A tyrosine on a helix of the target, a zinc finger CGNR domain-containing protein, was the landmark of a site that also took in methionines, a lysine and an arginine-rich loop. A 70-residue helical minibinder lay across this site.

Target sequence: MDTRFTWVGGRPSVDFTATLGKREQAPFERIPEPADLGRWFREAGLTQDEPAVPGRAYRQAVELREALYRLFTGTRHAADLEVVNRWSSRPLAGPRLTSELRAESATVDLPGLLSSLARDAVDLLSGPLADRIRTCAADECSLLFVDASRAGRRRWCSMNTCGARAKMATYRAVG

Starting binder: MTPIERLEALLAIVREMFEDSGDNPLEVANLAFRVFRRFLRDHGYTDPALVGELRARFEETVRALVREFQ

Co-folded model of the target and the binder:
């Protein structure tokens, strides 16, 4: 029903895990059809056009999403590492420069888009922000985000939404 | 609770917003003023003298928080 995507994770691999919402409550699939996954890739800015998504590739994408989620939340199963590494090791065409000195993205197929997500996850988990992958502190929110703030104390996927709601509930409980 | 006491409770919450947002302090301040407008509405505070007093205290505190969290 609600297929609007969220973009508060700070990395495309983290935002991909948000395509299953309400994970700790009543899980809500935001990409129930293969076409929804194609739309996600376009809205994420990883492709200019919506790619066609065969049913097998859709299932592989969902498998990758769940492997990423488990890795980001601290579960380290060998099978999940294998899934991520299989996709991240897939060759990709590199970007090219135009005569106007603009970066021209290679046209990528769906397997290449999945490889891009896996590579982003490898970069994140092997880099300095790996310890900064957080789950939103709101009870009904399952969104992950990377806390890139200077102080490292971000608790909410967005202060404008979950944070403010939680703070105002506390205020009302006092009075 | 008096209106000032309620405002102080709100300001404690606003300080927490600065502490755990991770956002630019000016963005947090913008959100805080939206919260303040809702606070006025929710308590039915419409008297201009009262609202002026509450706003002055709120603005003073938020300005200080912006400086602190820059």
């Amino acid at each position: 029903m609600d297929t609007r995507f969220t973009w508060v994770g700070g990395r495309p691999s983290v935002d991909f895990t948000a395509t299953l919402g309400k994970r700790e409550q009543a899980p809500f699939e935001r990409i129930p059809e293969p076409a929804d996954l194609g739309r996600w890739f376009r809205e994420a800015g990883l492709t200019q056009d919506e790619p066609a998504v065969p049913g097998r590739a859709y299932r592989q994408a969902v498998e990758l999403r769940e492997a990423l989620y488990r890795l980001f939340t601290g579960t380290r199963h060998a099978a999940d590492l294998e899934v991520v590494n299989r996709w991240s090791s897939r060759p990709l065409a590199g970007p090219r420069l135009t005569s106007e000195l603009r970066a021209e993205s290679a046209t990528v197929d769906l397997p290449g888009l999945l490889s891009s997500l896996a590579r982003d996850a490898v970069d994140l988990l092997s880099g300095p922000l790996a310890d900064r992958i957080r789950t939103c502190a709101a009870d009904e929110c399952s969104l992950l985000f990377v806390d890139a703030s200077r102080a490292g104390r971000r608790r909410w996927c967005s202060m404008n939404t979950c944070g403010a709601r939680a703070k105002m509930a506390t205020y009302r409980a006092v009075g | 609770m008096t209106p000032i006491e309620r405002l102080e409770a709100l300001l404690a919450i606003v300080r927490e917003m600065f502490e755990d947002s991770g956002d630019n302090p000016l963005e947090v301040a913008n959100l805080a003023f939206r919260v303040f407008r809702r606070f006025l509405r929710d308590h039915g505070y419409t008297d201009p003298a009262l609202v002026g007093e509450l706003r002055a205290r709120f603005e003073e505190t938020v300005r200080a928080l912006v400086r602190e969290f820059q």

All structures and binding effects were computed rather than measured, and the predictions may be mistaken. Each mutant was made from, and compared with, the best design up to that point, called the working design. Residues numbered up to 70 are the binder's, and those with higher numbers are the target's.

## Leu10 to His

The predicted affinity conferred by Leu10 to His probably trailed that of the starting design. Leu10, on helix 1, had rested against the target's Met168 and Tyr171. The histidine could not be placed reliably, so any explanation is tentative, but a polar ring may have suited this hydrophobic patch poorly. Leucine was kept.

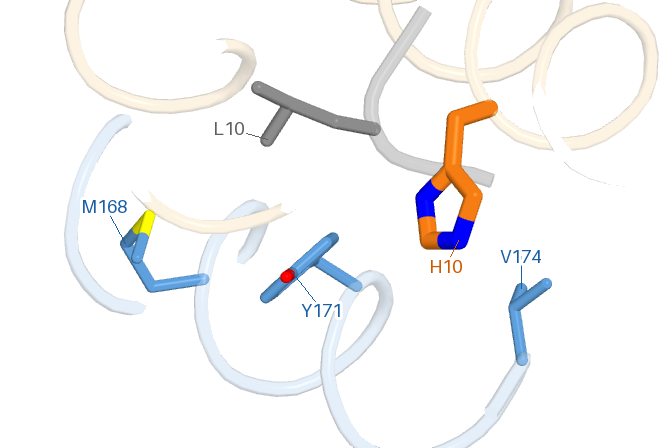
Leu10 to His, with the old side chain in gray, the new one in orange, and target Met168, Tyr171 and Val174 in blue. Throughout, dashed lines are the polar contacts of just the one model drawn; the text counts only contacts that most of the models share.

## Asp20 to Glu

Relative to the working design, Asp20 to Glu greatly strengthened the modelled association with the target. Asp20, on helix 1, had formed salt bridges with Arg155 and Lys167, a hydrogen bond to Trp156, and a backbone-to-backbone hydrogen bond with Arg155. Glutamate preserved these bonds and still lay against Arg155, though it no longer packed against Trp156. Elsewhere, Ala9 eased away from Tyr171 and Leu10 from Met168.

The contacts alone did not explain so large a gain. Glutamate is longer by a methylene group, which may have let its carboxylate meet the same partners with better geometry. Glu20 was carried forward.

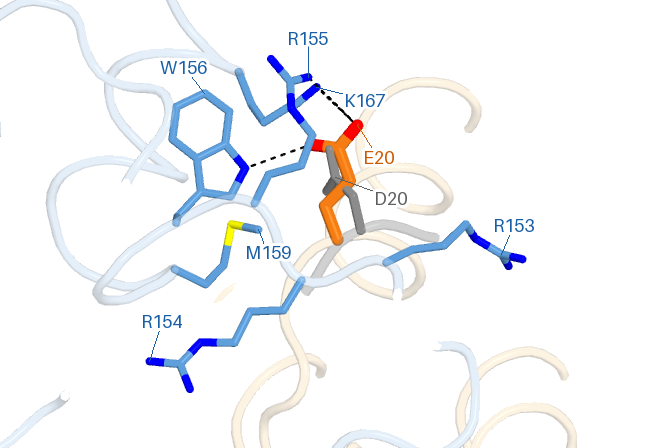
Asp20 to Glu, among target residues including Arg155, Trp156 and Lys167.

## Leu31 to Phe

The Leu31 to Phe mutant was predicted to bind less strongly than the working design. Leu31, on helix 2, had nestled against the target's Met159 and Ala164. Phenylalanine also reached Met168, and new contacts appeared elsewhere, but Ile13 and Glu16 stopped packing against Lys167, and Arg34 lost its hydrogen bond to Asn160. The ring may have fitted only by shifting the rest of the interface. Leucine stayed.

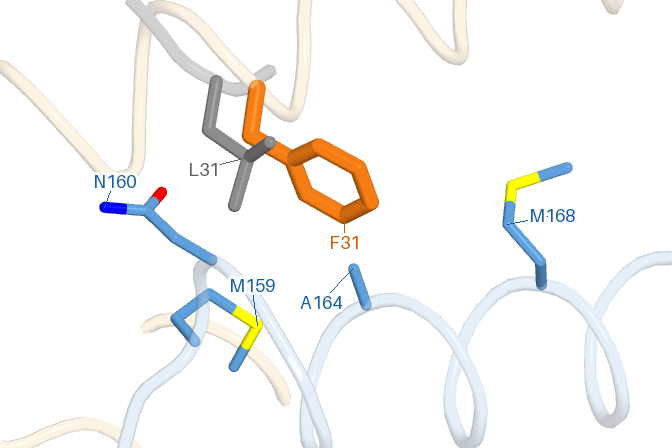
Leu31 to Phe, beside target Met159, Asn160, Ala164 and Met168.

## Gly22 to Tyr

With Gly22 to Tyr, binding to the target was expected to be poorer. Gly22, in the loop after helix 1, had only grazed the target's Ser149 and Arg154, whereas tyrosine lay against both and against Ala148. Added contact did not account for a loss. Glycine adopts backbone angles that are costly for other residues, and the loop may have depended on that freedom. The swap was dropped.

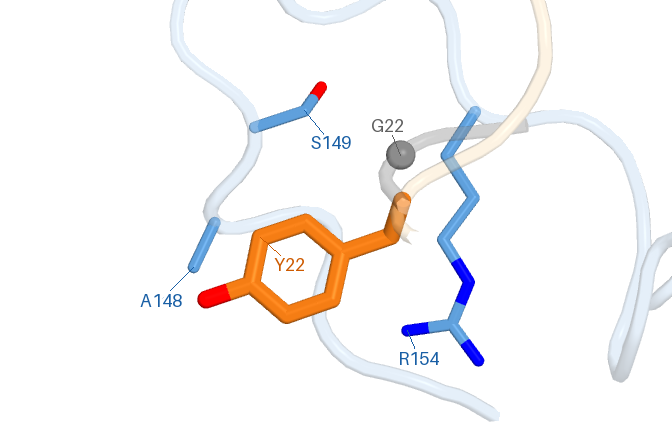
Gly22 to Tyr, with target Ala148, Ser149 and Arg154.

## Ile13 to Tyr

The computed effect of Ile13 to Tyr on binding, judged against the working design, was a large reduction. Ile13, on helix 1, had sat against Lys167, Thr170 and Tyr171 of the target helix. Tyrosine exchanged Lys167 for Val174. Asp23 gained a hydrogen bond to the Met159 backbone, while Arg34 lost its bond to Asn160. A space suited to a compact, branched side chain apparently could not house a long aromatic one, and isoleucine was retained.

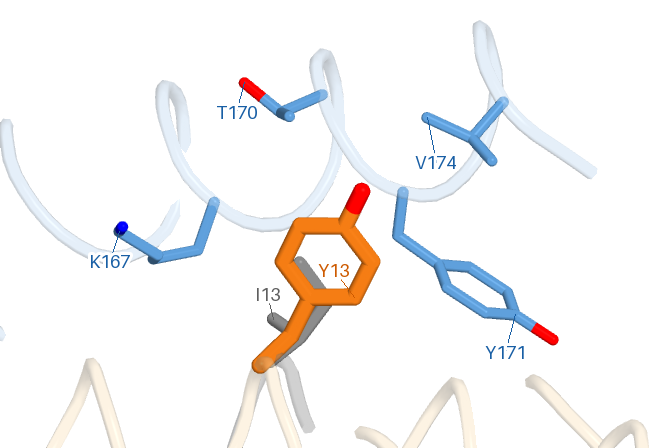
Ile13 to Tyr, with target Lys167, Thr170, Tyr171 and Val174.

## Arg37 to Ser

The predicted affinity conferred by Arg37 to Ser roughly equalled that of the working design. Neither side chain at this helix 2 position made lasting contact with the target, which plausibly explains why length and charge mattered so little. Arg37 remained.

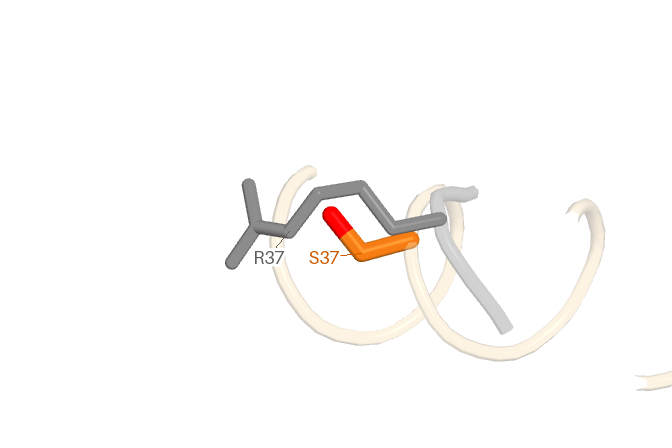
Arg37 to Ser, with no target residue near enough to be drawn.

## Glu59 to Arg

Relative to the working design, Glu59 to Arg did not appreciably alter the modelled association. The swap reversed a charge on helix 3, but neither residue engaged the target steadily, and the position was presumably too remote to matter. The working design was unchanged.

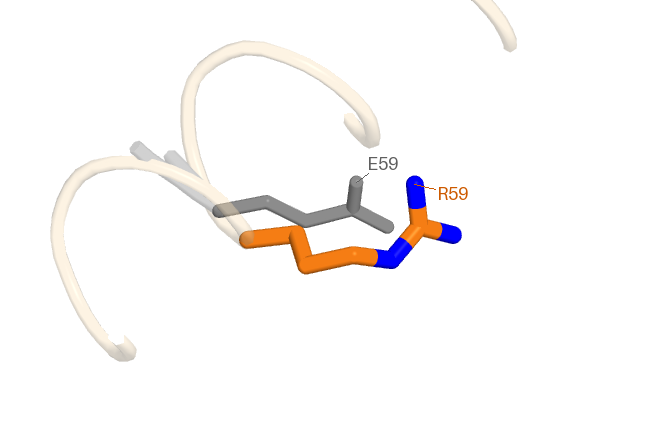
Glu59 to Arg, with no target residue close enough to appear.

## Leu31 to Gln

Assessed for binding to the target, the Leu31 to Gln mutant was predicted to hold less strongly than the working design. Glutamine stayed against Met159 but left Ala164 for Asn160, to which it formed a hydrogen bond. Ala9 regained Tyr171, and Asp42 formed a salt bridge with Arg172. These gains seemingly did not repay the loss of leucine's hydrophobic fit, perhaps because an amide must shed water to enter an interface. Leucine was again kept.

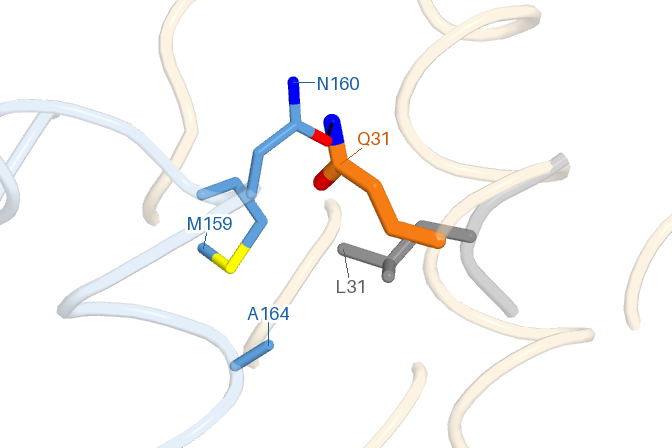
Leu31 to Gln, beside target Met159, Asn160 and Ala164.

## Ala9 to Phe

With Ala9 to Phe, binding was expected to be better. Ala9, on helix 1, had scarcely reached the target's Tyr171, while phenylalanine packed against both Tyr171 and Val174. The ring probably covered hydrophobic surface that a methyl group had left exposed. Phe9 joined Glu20 in the working design.

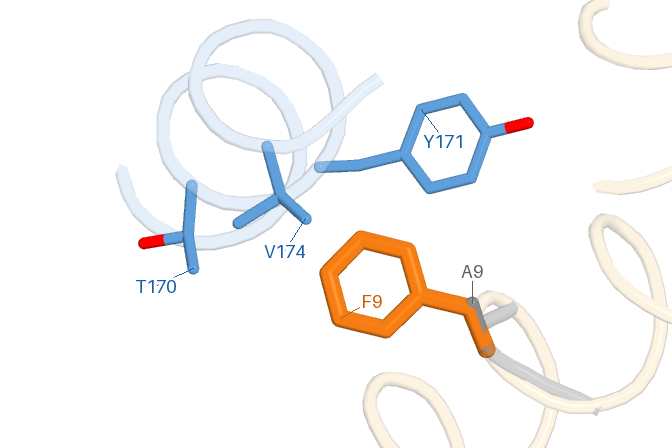
Ala9 to Phe, with target Thr170, Tyr171 and Val174.

## Gly22 to Ala

The predicted effect of Gly22 to Ala on binding was a reduction from the working design. Alanine pressed against Arg154, which glycine had only brushed, but the backbone hydrogen bond from Gln70 to the target's Arg150 disappeared. Since a methyl group and a tyrosine ring were both unfavorable, the loop probably needed glycine's flexibility or its lack of bulk. Gly22 stayed.

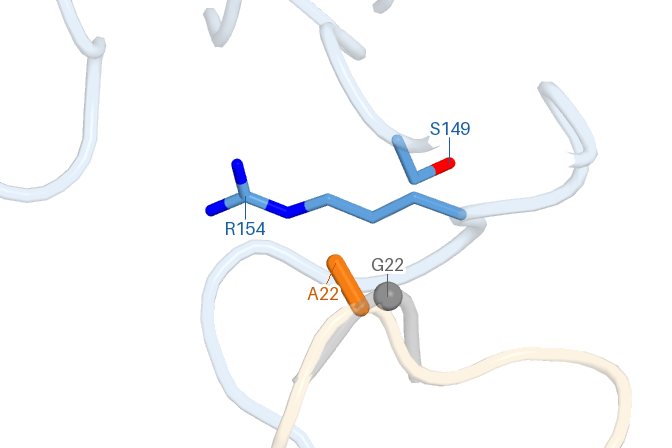
Gly22 to Ala, with target Ser149 and Arg154.

## Val35 to Phe

The computed affinity conferred by Val35 to Phe exceeded that of the working design. Val35, on helix 2, had touched Met168, and phenylalanine extended to Lys167 as well. Around it, Glu19 met Arg153 and Arg38 met Met168. Asp42 replaced His43 as hydrogen-bond partner to Tyr171, and Phe9 slipped off that tyrosine. Fuller packing against the target helix was a likely cause, though these adjustments may have contributed. Phe35 was carried forward.

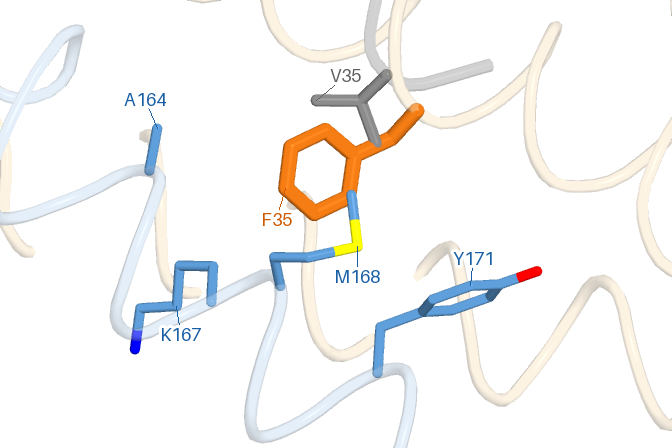
Val35 to Phe, with target Ala164, Lys167, Met168 and Tyr171.

## Phe9 to His

Relative to the working design, Phe9 to His left the predicted association essentially unaltered. Both rings lay against the target's Val174. Taken with the alanine comparison, this suggested that reach mattered more here than strong hydrophobicity. Phe9 was retained.

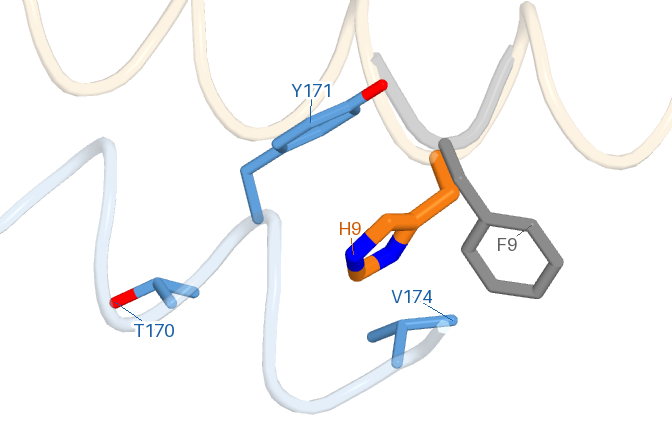
Phe9 to His, with target Thr170, Tyr171 and Val174.

## Glu20 to Trp

The Glu20 to Trp mutant was predicted to bind far less strongly than the working design. Tryptophan kept the backbone hydrogen bond with Arg155 and spread over Arg153, Arg155 and Trp156. However, it gave up the salt bridges to Arg155 and Lys167 and the hydrogen bond to Trp156. Glu19, Arg34 and Asp42 also lost contacts, although Asp23 gained some, including a salt bridge with Arg150. The likeliest reading was that bulk could not replace a negative charge between basic side chains. Glutamate stayed.

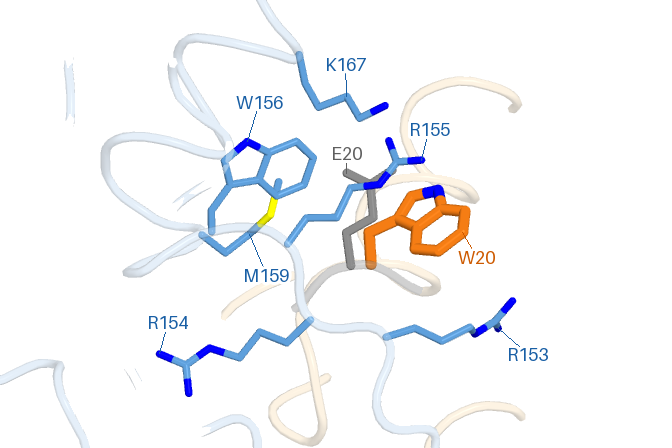
Glu20 to Trp, among target residues including Arg153, Arg155, Trp156 and Lys167.

## Leu10 to Phe

With Leu10 to Phe, binding was expected to be poorer. Both side chains rested on the target's Tyr171, whose hydrogen-bond partner switched from Asp42 back to His43, while Phe35 gained Ala164. These contacts gave no clear reason for the loss. Given the histidine mutant, flat rings may have fitted here less well than leucine, which was kept.

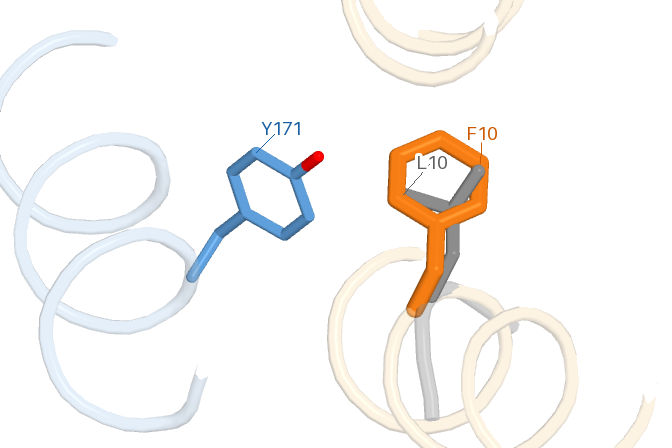
Leu10 to Phe, beside target Tyr171.

## Arg38 to Phe

The modelled effect of Arg38 to Phe on binding, judged against the working design, was about neutral. Arg38, on helix 2, had lain against Met168, near the like charge of the target's Arg172. Phenylalanine removed that pairing, kept Met168 and added Tyr171, and Phe9, Phe35 and Asp42 gained packing too. The contacts did not explain why no benefit followed. Arg38 remained.

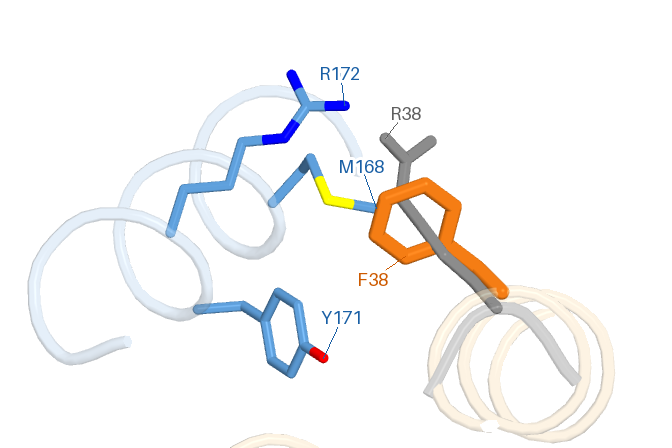
Arg38 to Phe, with target Met168, Tyr171 and Arg172.

## Leu31 to Phe, alongside Phe9 and Phe35

The predicted affinity conferred by Leu31 to Phe trailed far behind that of the working design. This time the ring touched only Met159, giving up Ala164 without reaching Met168, and Arg34 again lost its hydrogen bond to Asn160. Phe35 now stood one helical turn away, so crowding between the rings may have made the same swap costlier than before. It was not adopted.

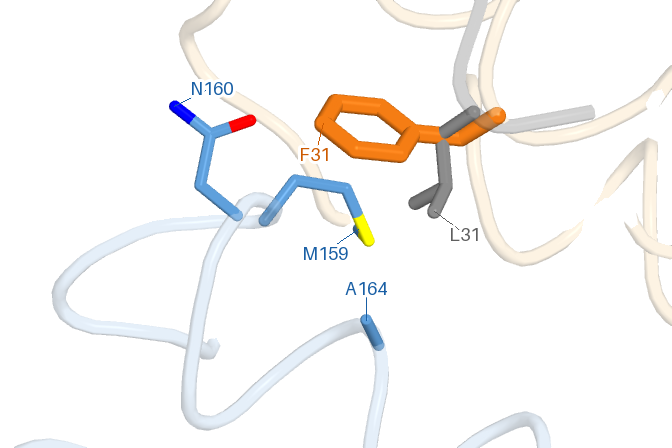
Leu31 to Phe, beside target Met159, Asn160 and Ala164.

## What the target wanted

The best design overall carried Ala9 to Phe, Asp20 to Glu and Val35 to Phe. It was predicted to bind far better than the starting design, through a confidently modelled interface.

Final binder: MTPIERLEFLLAIVREMFEESGDNPLEVANLAFRFFRRFLRDHGYTDPALVGELRARFEETVRALVREFQ

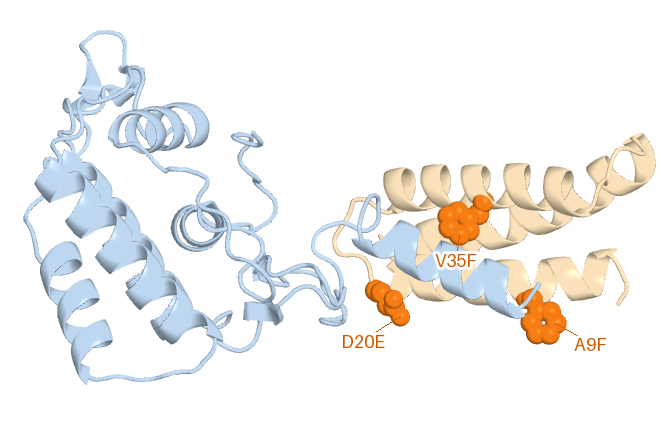
The whole final complex, with the target in pale blue, the binder in pale orange, and side chains that differ from the start as orange spheres.

The predictions favored an acidic anchor beside closely fitted hydrophobic packing. The anchor was binder position 20, where glutamate, in preference to aspartate, linked the target's Arg155, Trp156 and Lys167. Along the target helix, they favored a ring at position 9 reaching Val174, phenylalanine at 35 against Lys167 and Met168, and the aliphatic Leu10 and Ile13 against Tyr171. They also preferred leucine at 31, on Met159 and Ala164, and glycine at 22 in the loop.

They disfavored replacing the anchor with tryptophan, placing rings at 10, 13 or 31, putting a polar amide at 31, and adding a side chain at 22. The swaps tried at 37, 38 and 59 made little difference. Extra contact alone was a poor guide: larger side chains improved predicted binding where they appeared to reach a partner or fill open space, and reduced it where the existing residue seemed already to fit.